# Changing a minibinder against a DUF4440 domain-containing protein

Target, a DUF4440 domain-containing protein: MDLTALTPVQRSLWSRVEELWQLGIAQDPEPVRRALHPDYCGWVTGTDAPHDRAAAVASVGPGSPRILGHRLEPLAVSVFEDMVGVVHYRYEADVETTAGAGRSVTGRWSEVYLRRNGEWTMISVSGGPDGER

Starting binder: MSPDERLRAIRRRYPAAFLGFPLLIIDLRDVIASGDPEIARRFRERLREYRRNARRNGYATPAFDALMRAMREELRRRFR

Predicted starting complex, target first:
């Protein structure tokens, strides 16, 4: 996808996606909590049930494998009524495992955002790493 | 049930997190494959930190605790 073809509102949505990745990489749960809507509900492919905001925030902090590098490939960046944003993208991440060897992980996310006062707050996700079986 | 089947069952019930960070099960699989007790010890510390962080942020459910216990049990099966 050509990012230079995005409208200003679409660009602001994509920038928020990039920012959330940086927040998660930093492993600091509080900025992540603020970026998620109180009624957030996501569902990772291959899991039994959706998860809530508390579960999402809990997954971010220390104890999670570190991401050493990443690359995002936007496939769709859509904005509805200047209010709802939907992104679909692929990712690749280099992950530091406990055994010490880097691991390349690829996957995809669909994410839904609500725009309030010029700021995008995440309300849902679907997707996750490839090879979920 | 085989080891691989048990890990898949844990993966299904993992309170799978947003942000491309549902990687703890991938790490556990590598730890088990390594067969190295020192790597297992490091992962136990990682798991303790993960649980402490979750509780500090208000996430403490019986389902989450059961998942943490299941991961520790897989380590015990492999390394004891």
């Amino acid at each position: 996808m050509d990012l230079t073809a995005l409208t200003p509102v679409q660009r602001s949505l994509w920038s928020r996606v990039e920012e959330l990745w940086q927040l998660g990489i930093a492993q600091d749960p509080e900025p992540v909590r603020r970026a998620l809507h109180p009624d957030y509900c996501g569902w990772v492919t291959g899991t039994d049930a959706p998860h809530d905001r508390a579960a999402a925030v809990a997954s971010v902090g220390p104890g999670s494998p570190r991401i050493l590098g990443h690359r995002l490939e936007p496939l769709a960046v859509s904005v509805f009524e200047d209010m709802v944003g939907v992104v679909h993208y692929r990712y690749e991440a280099d992950v530091e495992t406990t055994a010490g060897a880097g691991r390349s992980v690829t996957g995809r996310w669909s994410e839904v955002y609500l725009r309030r006062n010029g700021e995008w707050t995440m309300i849902s996700v679907s997707g996750g790493p490839d090879g979920e079986r | 049930m085989s080891p691989d089947e048990r890990l898949r069952a844990i993966r299904r019930r993992y309170p799978a997190a947003f942000l491309g960070f549902p990687l703890l099960i991938i790490d556990l699989r590598d730890v088990i494959a390594s067969g190295d007790p020192e790597i297992a010890r490091r992962f136990r510390e990682r798991l303790r930190e993960y649980r402490r962080n979750a509780r500090r942020n208000g996430y403490a459910t019986p389902a989450f605790d059961a998942l943490m216990r299941a991961m520790r049990e897989e380590l015990r099966r492999r390394f004891r």

None of these binders has been made or assayed, so every structure and outcome here is a prediction.

## Step 1: R12W/R46K

What does R12W/R46K do to the starting design?

The modelled interface holds level, and the starting design remains the incumbent. Binder Trp12 gives up arginine's salt bridge to target Asp48 but keeps the backbone hydrogen bond and adds contact with target Gly46 and Thr47. Binder Lys46 loses target Gly63 yet still hydrogen-bonds to target Thr98.

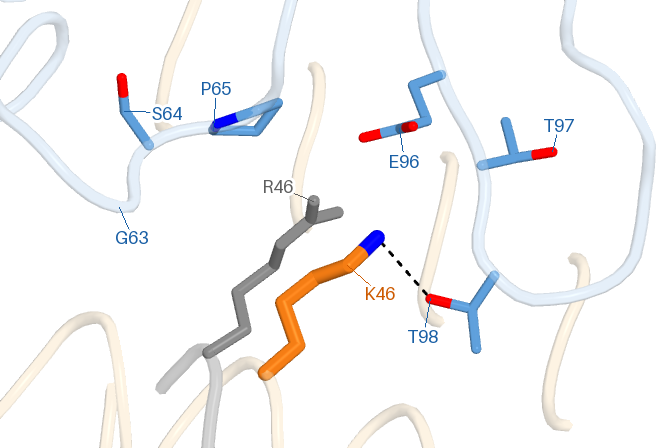
R46K, with the old side chain gray, the new one orange and target residues, including Gly63 and Thr98, blue. In every panel, a dashed line is a polar contact in that particular model; the text follows the consensus of the predictions, so the two can differ.

## Step 2: D27E/L67G

How does D27E/L67G fare?

The modelled interface deteriorates, and the pair is dropped. Binder Glu27 retains aspartate's hydrogen bonds to target Thr98 but leaves target Pro65. Binder position 67 has no lasting target contact, though glycine could destabilize its helix. Either change may be responsible.

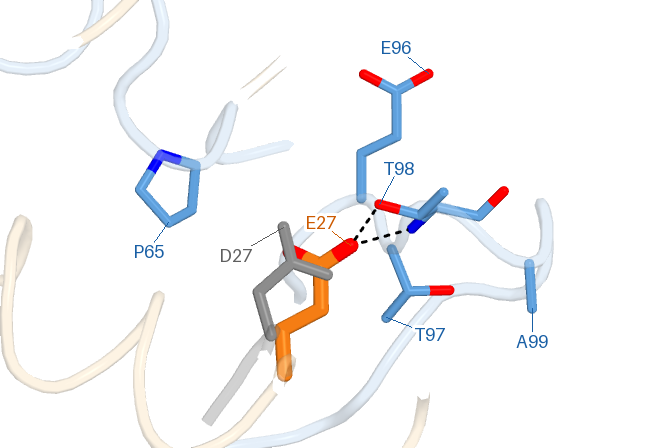
D27E beside target Pro65, Thr97 and Thr98.

## Step 3: L23M/E49D

What follows from L23M/E49D?

The modelled interface is about as good as before, so the incumbent stays. Binder Met23 trades leucine's contacts with target Pro65 and Val95 for Pro129, perhaps an even exchange of nonpolar partners. The binder's shorter Asp49 hardly reaches target Pro62 and Gly63.

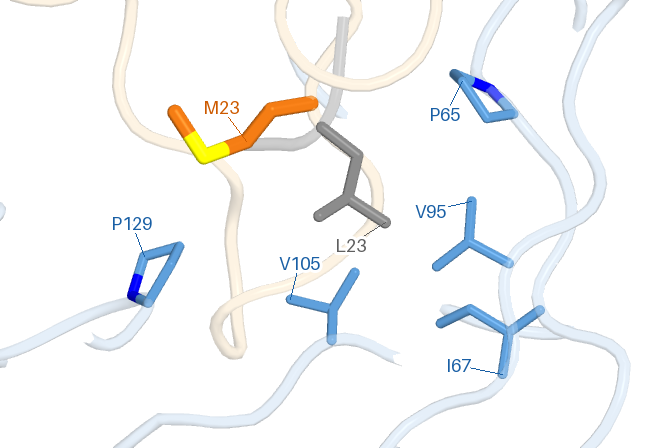
L23M among target Pro65, Val95 and Pro129.

## Step 4: R13A/L23I/N53S

Does R13A/L23I/N53S make a difference?

It leaves the modelled interface on a par with the incumbent's and is not kept. Binder Ile23 preserves the contacts with target Pro65 and Val95. Binder Ser53 loses target Gly61 but hydrogen-bonds to the backbone of neighbouring Pro62, while binder position 13 remains peripheral.

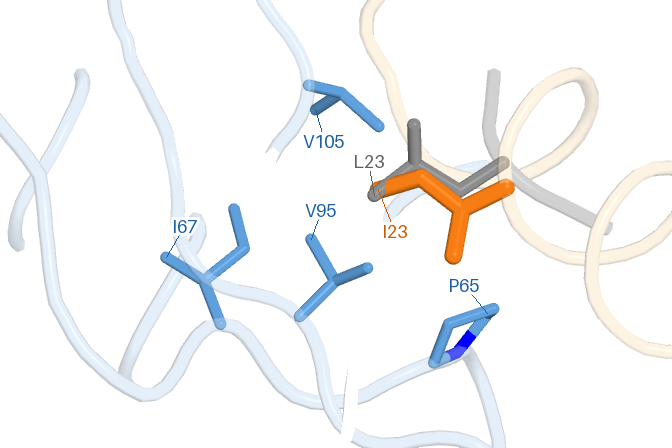
L23I near target Pro65, Ile67 and Val95.

## Step 5: D27A/E49I

What happens with D27A/E49I?

This pair makes the modelled interface deteriorate and is discarded. Binder Ala27 has no carboxylate, and the hydrogen bonds to target Thr98 disappear. Binder Ile49 still meets target Pro62 and Gly63, which makes the missing aspartate the likelier cause.

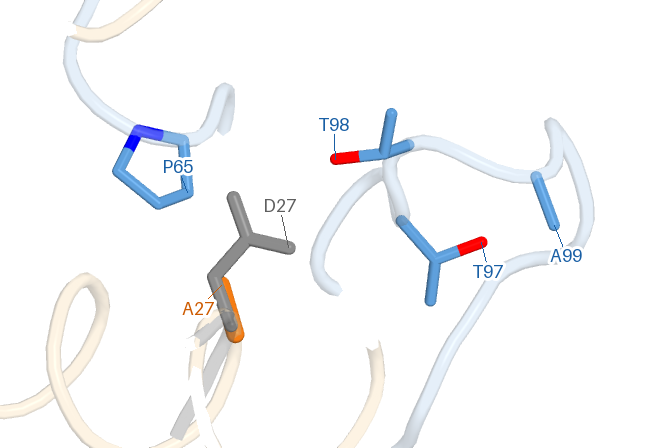
D27A facing target Pro65 and Thr98.

## Step 6: F18E/V31L

How does the design respond to F18E/V31L?

Its modelled interface deteriorates, so the incumbent stands. Binder Phe18 rests against target Leu20, Met122 and Val125, whereas Glu18 only skims the surface; a charge probably suits this hydrophobic patch poorly. Binder Leu31 also loses valine's contact with target Thr98 and may share the blame.

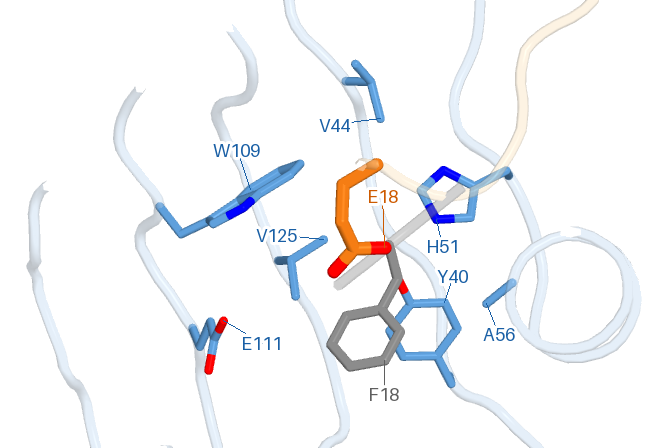
F18E amid target Val44, Trp109 and Val125.

## Step 7: F21M/N53S

Where does F21M/N53S leave the design?

The modelled interface neither improves nor deteriorates appreciably, and the incumbent remains. Binder Met21, like phenylalanine, only brushes target Ser59. Binder Ser53 keeps target Pro62 while losing Gly61, again suggesting that asparagine is dispensable here.

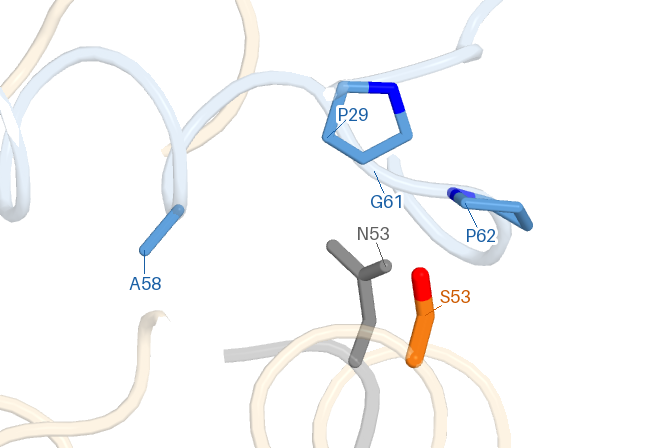
N53S next to target Gly61 and Pro62.

## Step 8: A17S/P22D

What is the effect of A17S/P22D?

The modelled interface improves, and this design becomes the incumbent. Direct contacts explain little: binder Ser17 still touches the target only lightly, and Asp22 meets target Pro129 as proline does. Elsewhere, binder Leu19 gains target Tyr91 and binder Leu24 gains target Ser64, while binder Phe18 leaves target Leu20. The loop and adjoining helix may be settling differently.

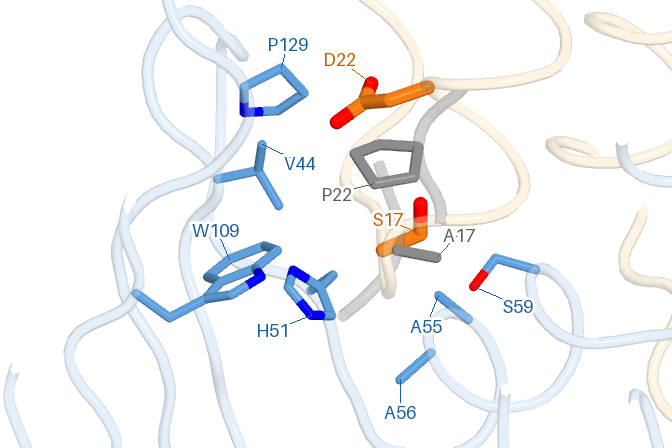
A17S/P22D with target His51, Ala56 and Pro129.

## Step 9: S17A/D27E

How does S17A/D27E compare with the incumbent?

The modelled interface deteriorates, so binder Ser17 and Asp27 stay. Binder Ala17 sits more snugly against target His51 and Ala56, but binder Glu27 again loses target Pro65, and binder Val31 again loses target Thr98. The repetition suggests that glutamate is too long, although neither step isolates it.

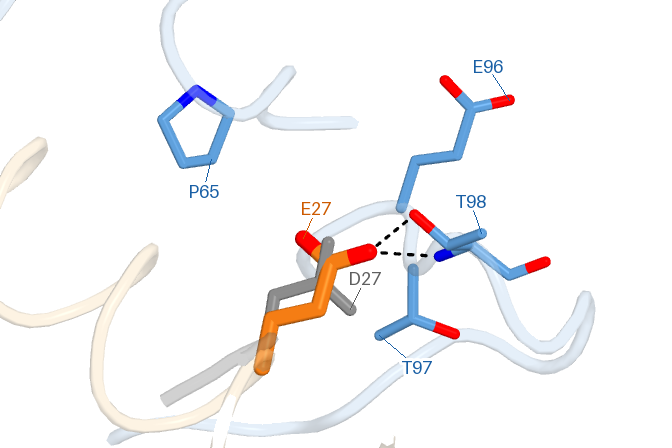
D27E alongside target Pro65, Thr97 and Thr98.

## Step 10: L24I/R46T

What comes of L24I/R46T?

With these changes the modelled interface deteriorates, and neither is retained. In the incumbent, binder Arg46 hydrogen-bonds to both the target's Gly63 backbone and its Thr98. Threonine scarcely reaches either, probably being too short to span the two loops. Binder Ile24 keeps target Pro65 but loses Ser64.

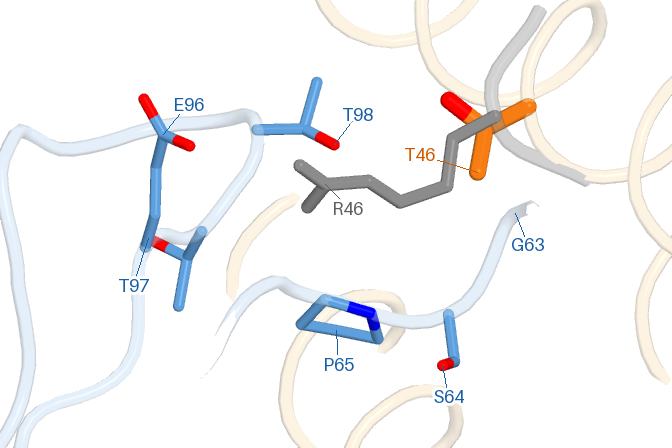
R46T near target Gly63, Pro65 and Thr98.

## Step 11: A16L/I39V

Does A16L/I39V shift the balance?

The modelled interface holds steady, and the incumbent is kept. Binder Leu16 touches target Ala55 just as alanine does, and binder Val39 preserves isoleucine's contacts with target Thr98 and Ala99. The side chains change size without changing partners.

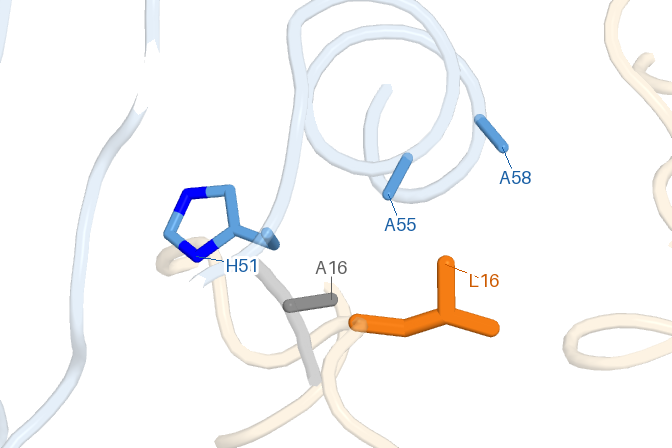
A16L beside target His51, Ala55 and Ala58.

## Step 12: Y14N/L23S/R46T

What does Y14N/L23S/R46T bring?

The modelled interface deteriorates sharply, and the changes are dropped. Binder Leu23 nestles among target Pro65, Ile67, Val95 and Val105, of which small, polar serine keeps only Pro65. Binder Thr46 again forfeits arginine's hydrogen bonds, while Asn14 gives up only glancing contacts. Losing hydrophobic and polar anchors together plausibly explains the size of the drop.

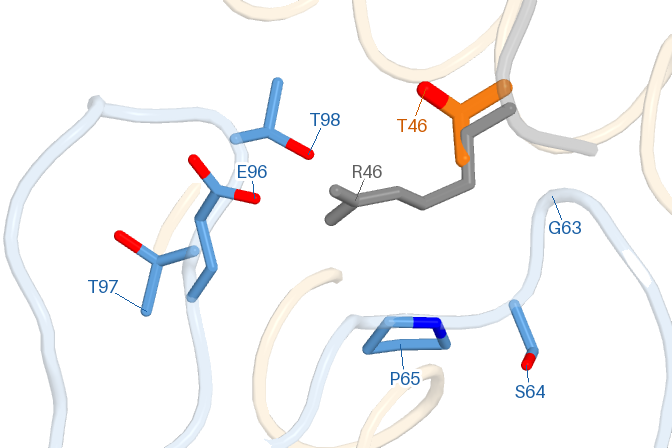
R46T with target Gly63, Glu96 and Thr98.

## Step 13: F21H/R42L

How does F21H/R42L turn out?

The modelled interface comes out about even, leaving the incumbent in place. Binder His21 makes closer contact with target Ser59, while binder position 42 still only grazes target Thr98. Gains and losses elsewhere may cancel.

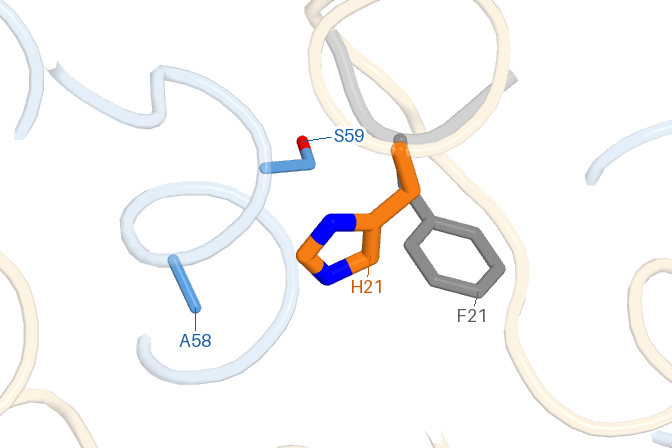
F21H next to target Ala58 and Ser59.

## Step 14: A16G/F21Y/I26L

What results from A16G/F21Y/I26L?

The modelled interface improves, and all three changes carry forward. Binder Tyr21 lies against target Ala58 and Ser59, where phenylalanine makes little contact. Binder Gly16 eases away from target Ala55, and binder Leu26 keeps target Arg103 but loses Val105. Binder Ser17 gains hydrogen bonds to target His51 and Ser59, possibly because glycine frees the loop.

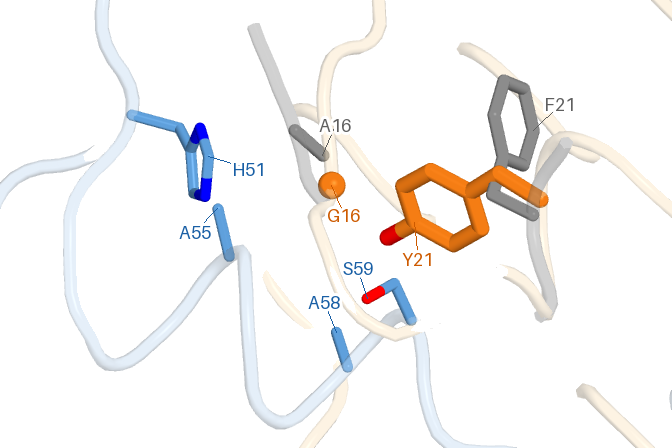
A16G/F21Y by target Ala55, Ala58 and Ser59.

## Step 15: E49R/Y50F

How does the incumbent take E49R/Y50F?

Its modelled interface improves, and both changes are adopted. Binder Arg49 reaches target Pro62 as well as Gly63. Binder Phe50 surrenders tyrosine's hydrogen bond to the target's Ala58 backbone but forms a backbone-to-backbone bond with target Pro62. A closer fit to this loop may outweigh binder Ser17's lost hydrogen bonds to target Tyr40 and His51.

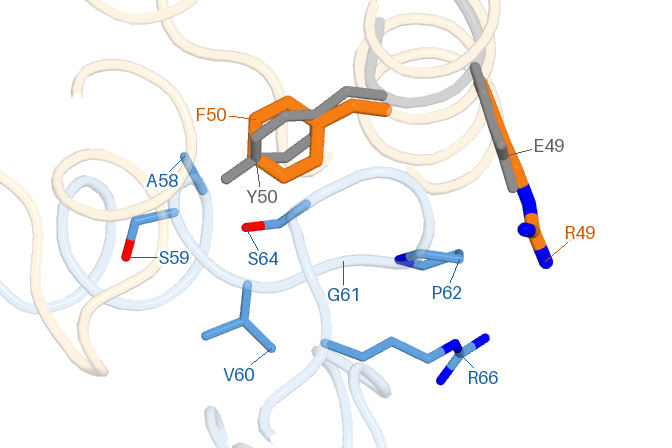
E49R/Y50F along target Ala58, Gly61, Pro62 and Ser64.

## Step 16: R11G/D30E/F43W

What happens under R11G/D30E/F43W?

The modelled interface deteriorates, and the incumbent stays. Binder Gly11 loses arginine's hydrogen bond to the target's Thr45 backbone and its salt bridge to target Glu132. This seems the main cost, since binder Glu30 preserves the salt bridge to target Arg103 and binder Trp43 remains marginal.

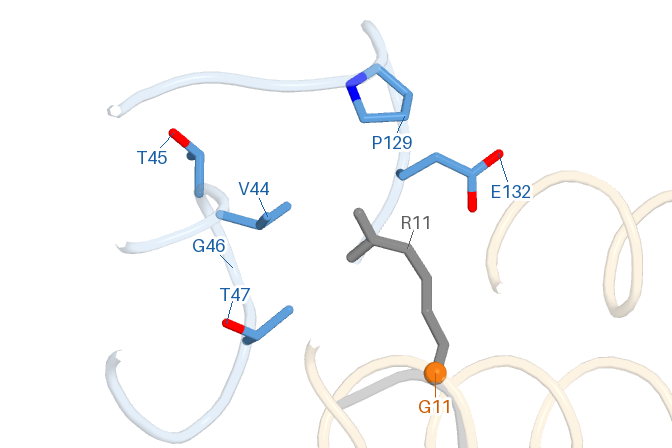
R11G near target Thr45 and Glu132.

## Step 17: L26E/D27I/F43K

Where does L26E/D27I/F43K lead?

The modelled interface deteriorates severely, and nothing is kept. The binder cannot be placed reliably, so its new contacts are unknown. Binder Ile27 cannot supply aspartate's side-chain hydrogen bonding to target Thr98, and the charges replacing binder Leu26 and Phe43 might disturb helix packing.

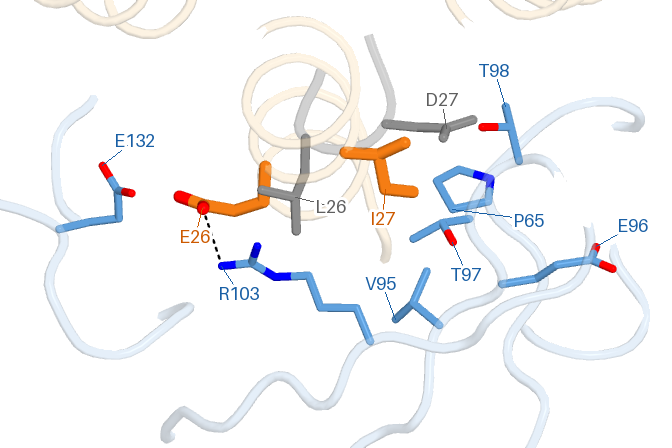
L26E/D27I with target Pro65, Thr98 and Arg103.

## Step 18: Y21F/F43V

What does Y21F/F43V do?

It makes the modelled interface deteriorate and is set aside. Without the hydroxyl, binder Phe21 loses target Ala58 and only brushes Ser59, mirroring step 14. Binder Val43 gains contact with target Thr98, but its smaller size could carry a cost within the binder.

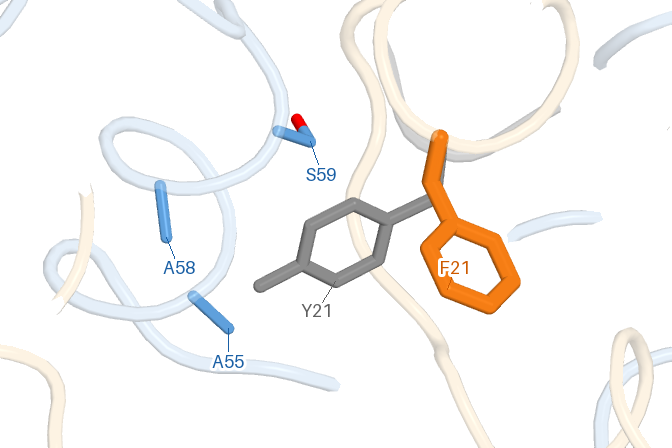
Y21F beside target Ala55, Ala58 and Ser59.

## Step 19: Y21T/V31N

How does Y21T/V31N perform?

The modelled interface deteriorates greatly, and the incumbent stands. Binder Thr21 keeps target Ser59 but loses Ala58, and binder Asn31 replaces nonpolar contact with target Thr98 by a hydrogen bond. Binder Phe18 and Leu19 also lose target Leu20 and Pro129, respectively. The new hydrogen bonding apparently cannot repay the lost packing.

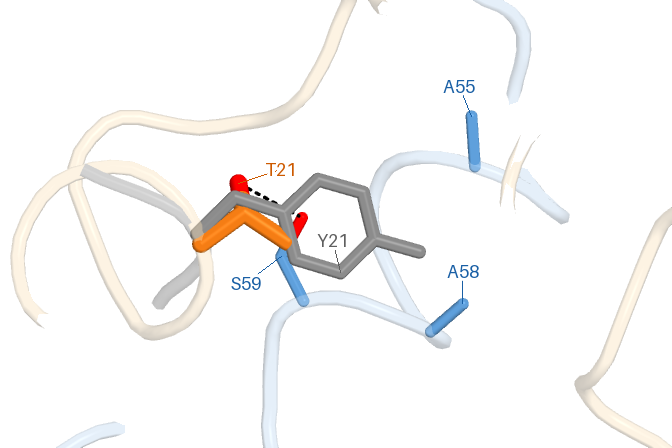
Y21T facing target Ala55, Ala58 and Ser59.

## The resulting design: A16G/A17S/F21Y/P22D/I26L/E49R/Y50F

The best design is the incumbent from step 15, which also carries the changes from steps 8 and 14. Its interface is confidently modelled and improves greatly on the start.

Final binder: MSPDERLRAIRRRYPGSFLGYDLLILDLRDVIASGDPEIARRFRERLRRFRRNARRNGYATPAFDALMRAMREELRRRFR

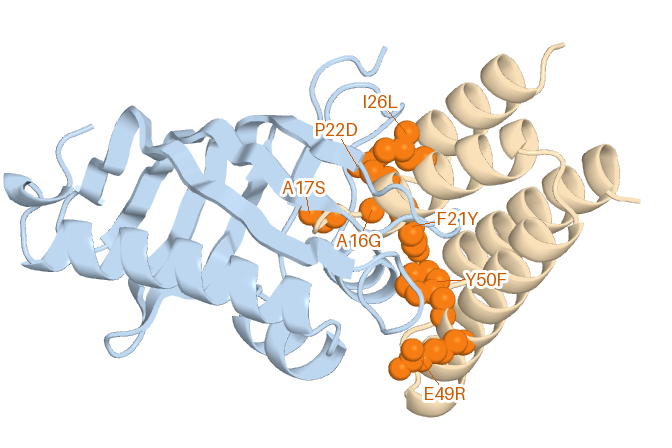
The final complex, with the target pale blue, the binder pale orange and side chains that differ from the start as orange spheres.

## What this target wants from a binder

The predictions favor hydrophobic side chains at binder positions 18, 19 and 23, facing target Leu20, Tyr91 and Val95, respectively. Position 23 appears to accept isoleucine or methionine as well as leucine.

They also favor polar side chains of suitable length. Binder Asp27 hydrogen-bonds to target Thr98 while touching target Pro65, and every step replacing it fares worse. Binder position 46 appears to need a long, basic side chain. Binder Arg11 and Asp30 form salt bridges with target Glu132 and Arg103.

Along target residues 58 to 64, the preferred binder has Tyr21, Arg49 and Phe50. These arrive in combined changes, as do its Gly16, Ser17, Asp22 and Leu26, so individual credit remains uncertain.

With the same caution, the predictions argue against a binder with glutamate at 18, serine at 23 or threonine at 46, and against giving up its Arg11, Tyr21, Asp27, Val31 or Phe43.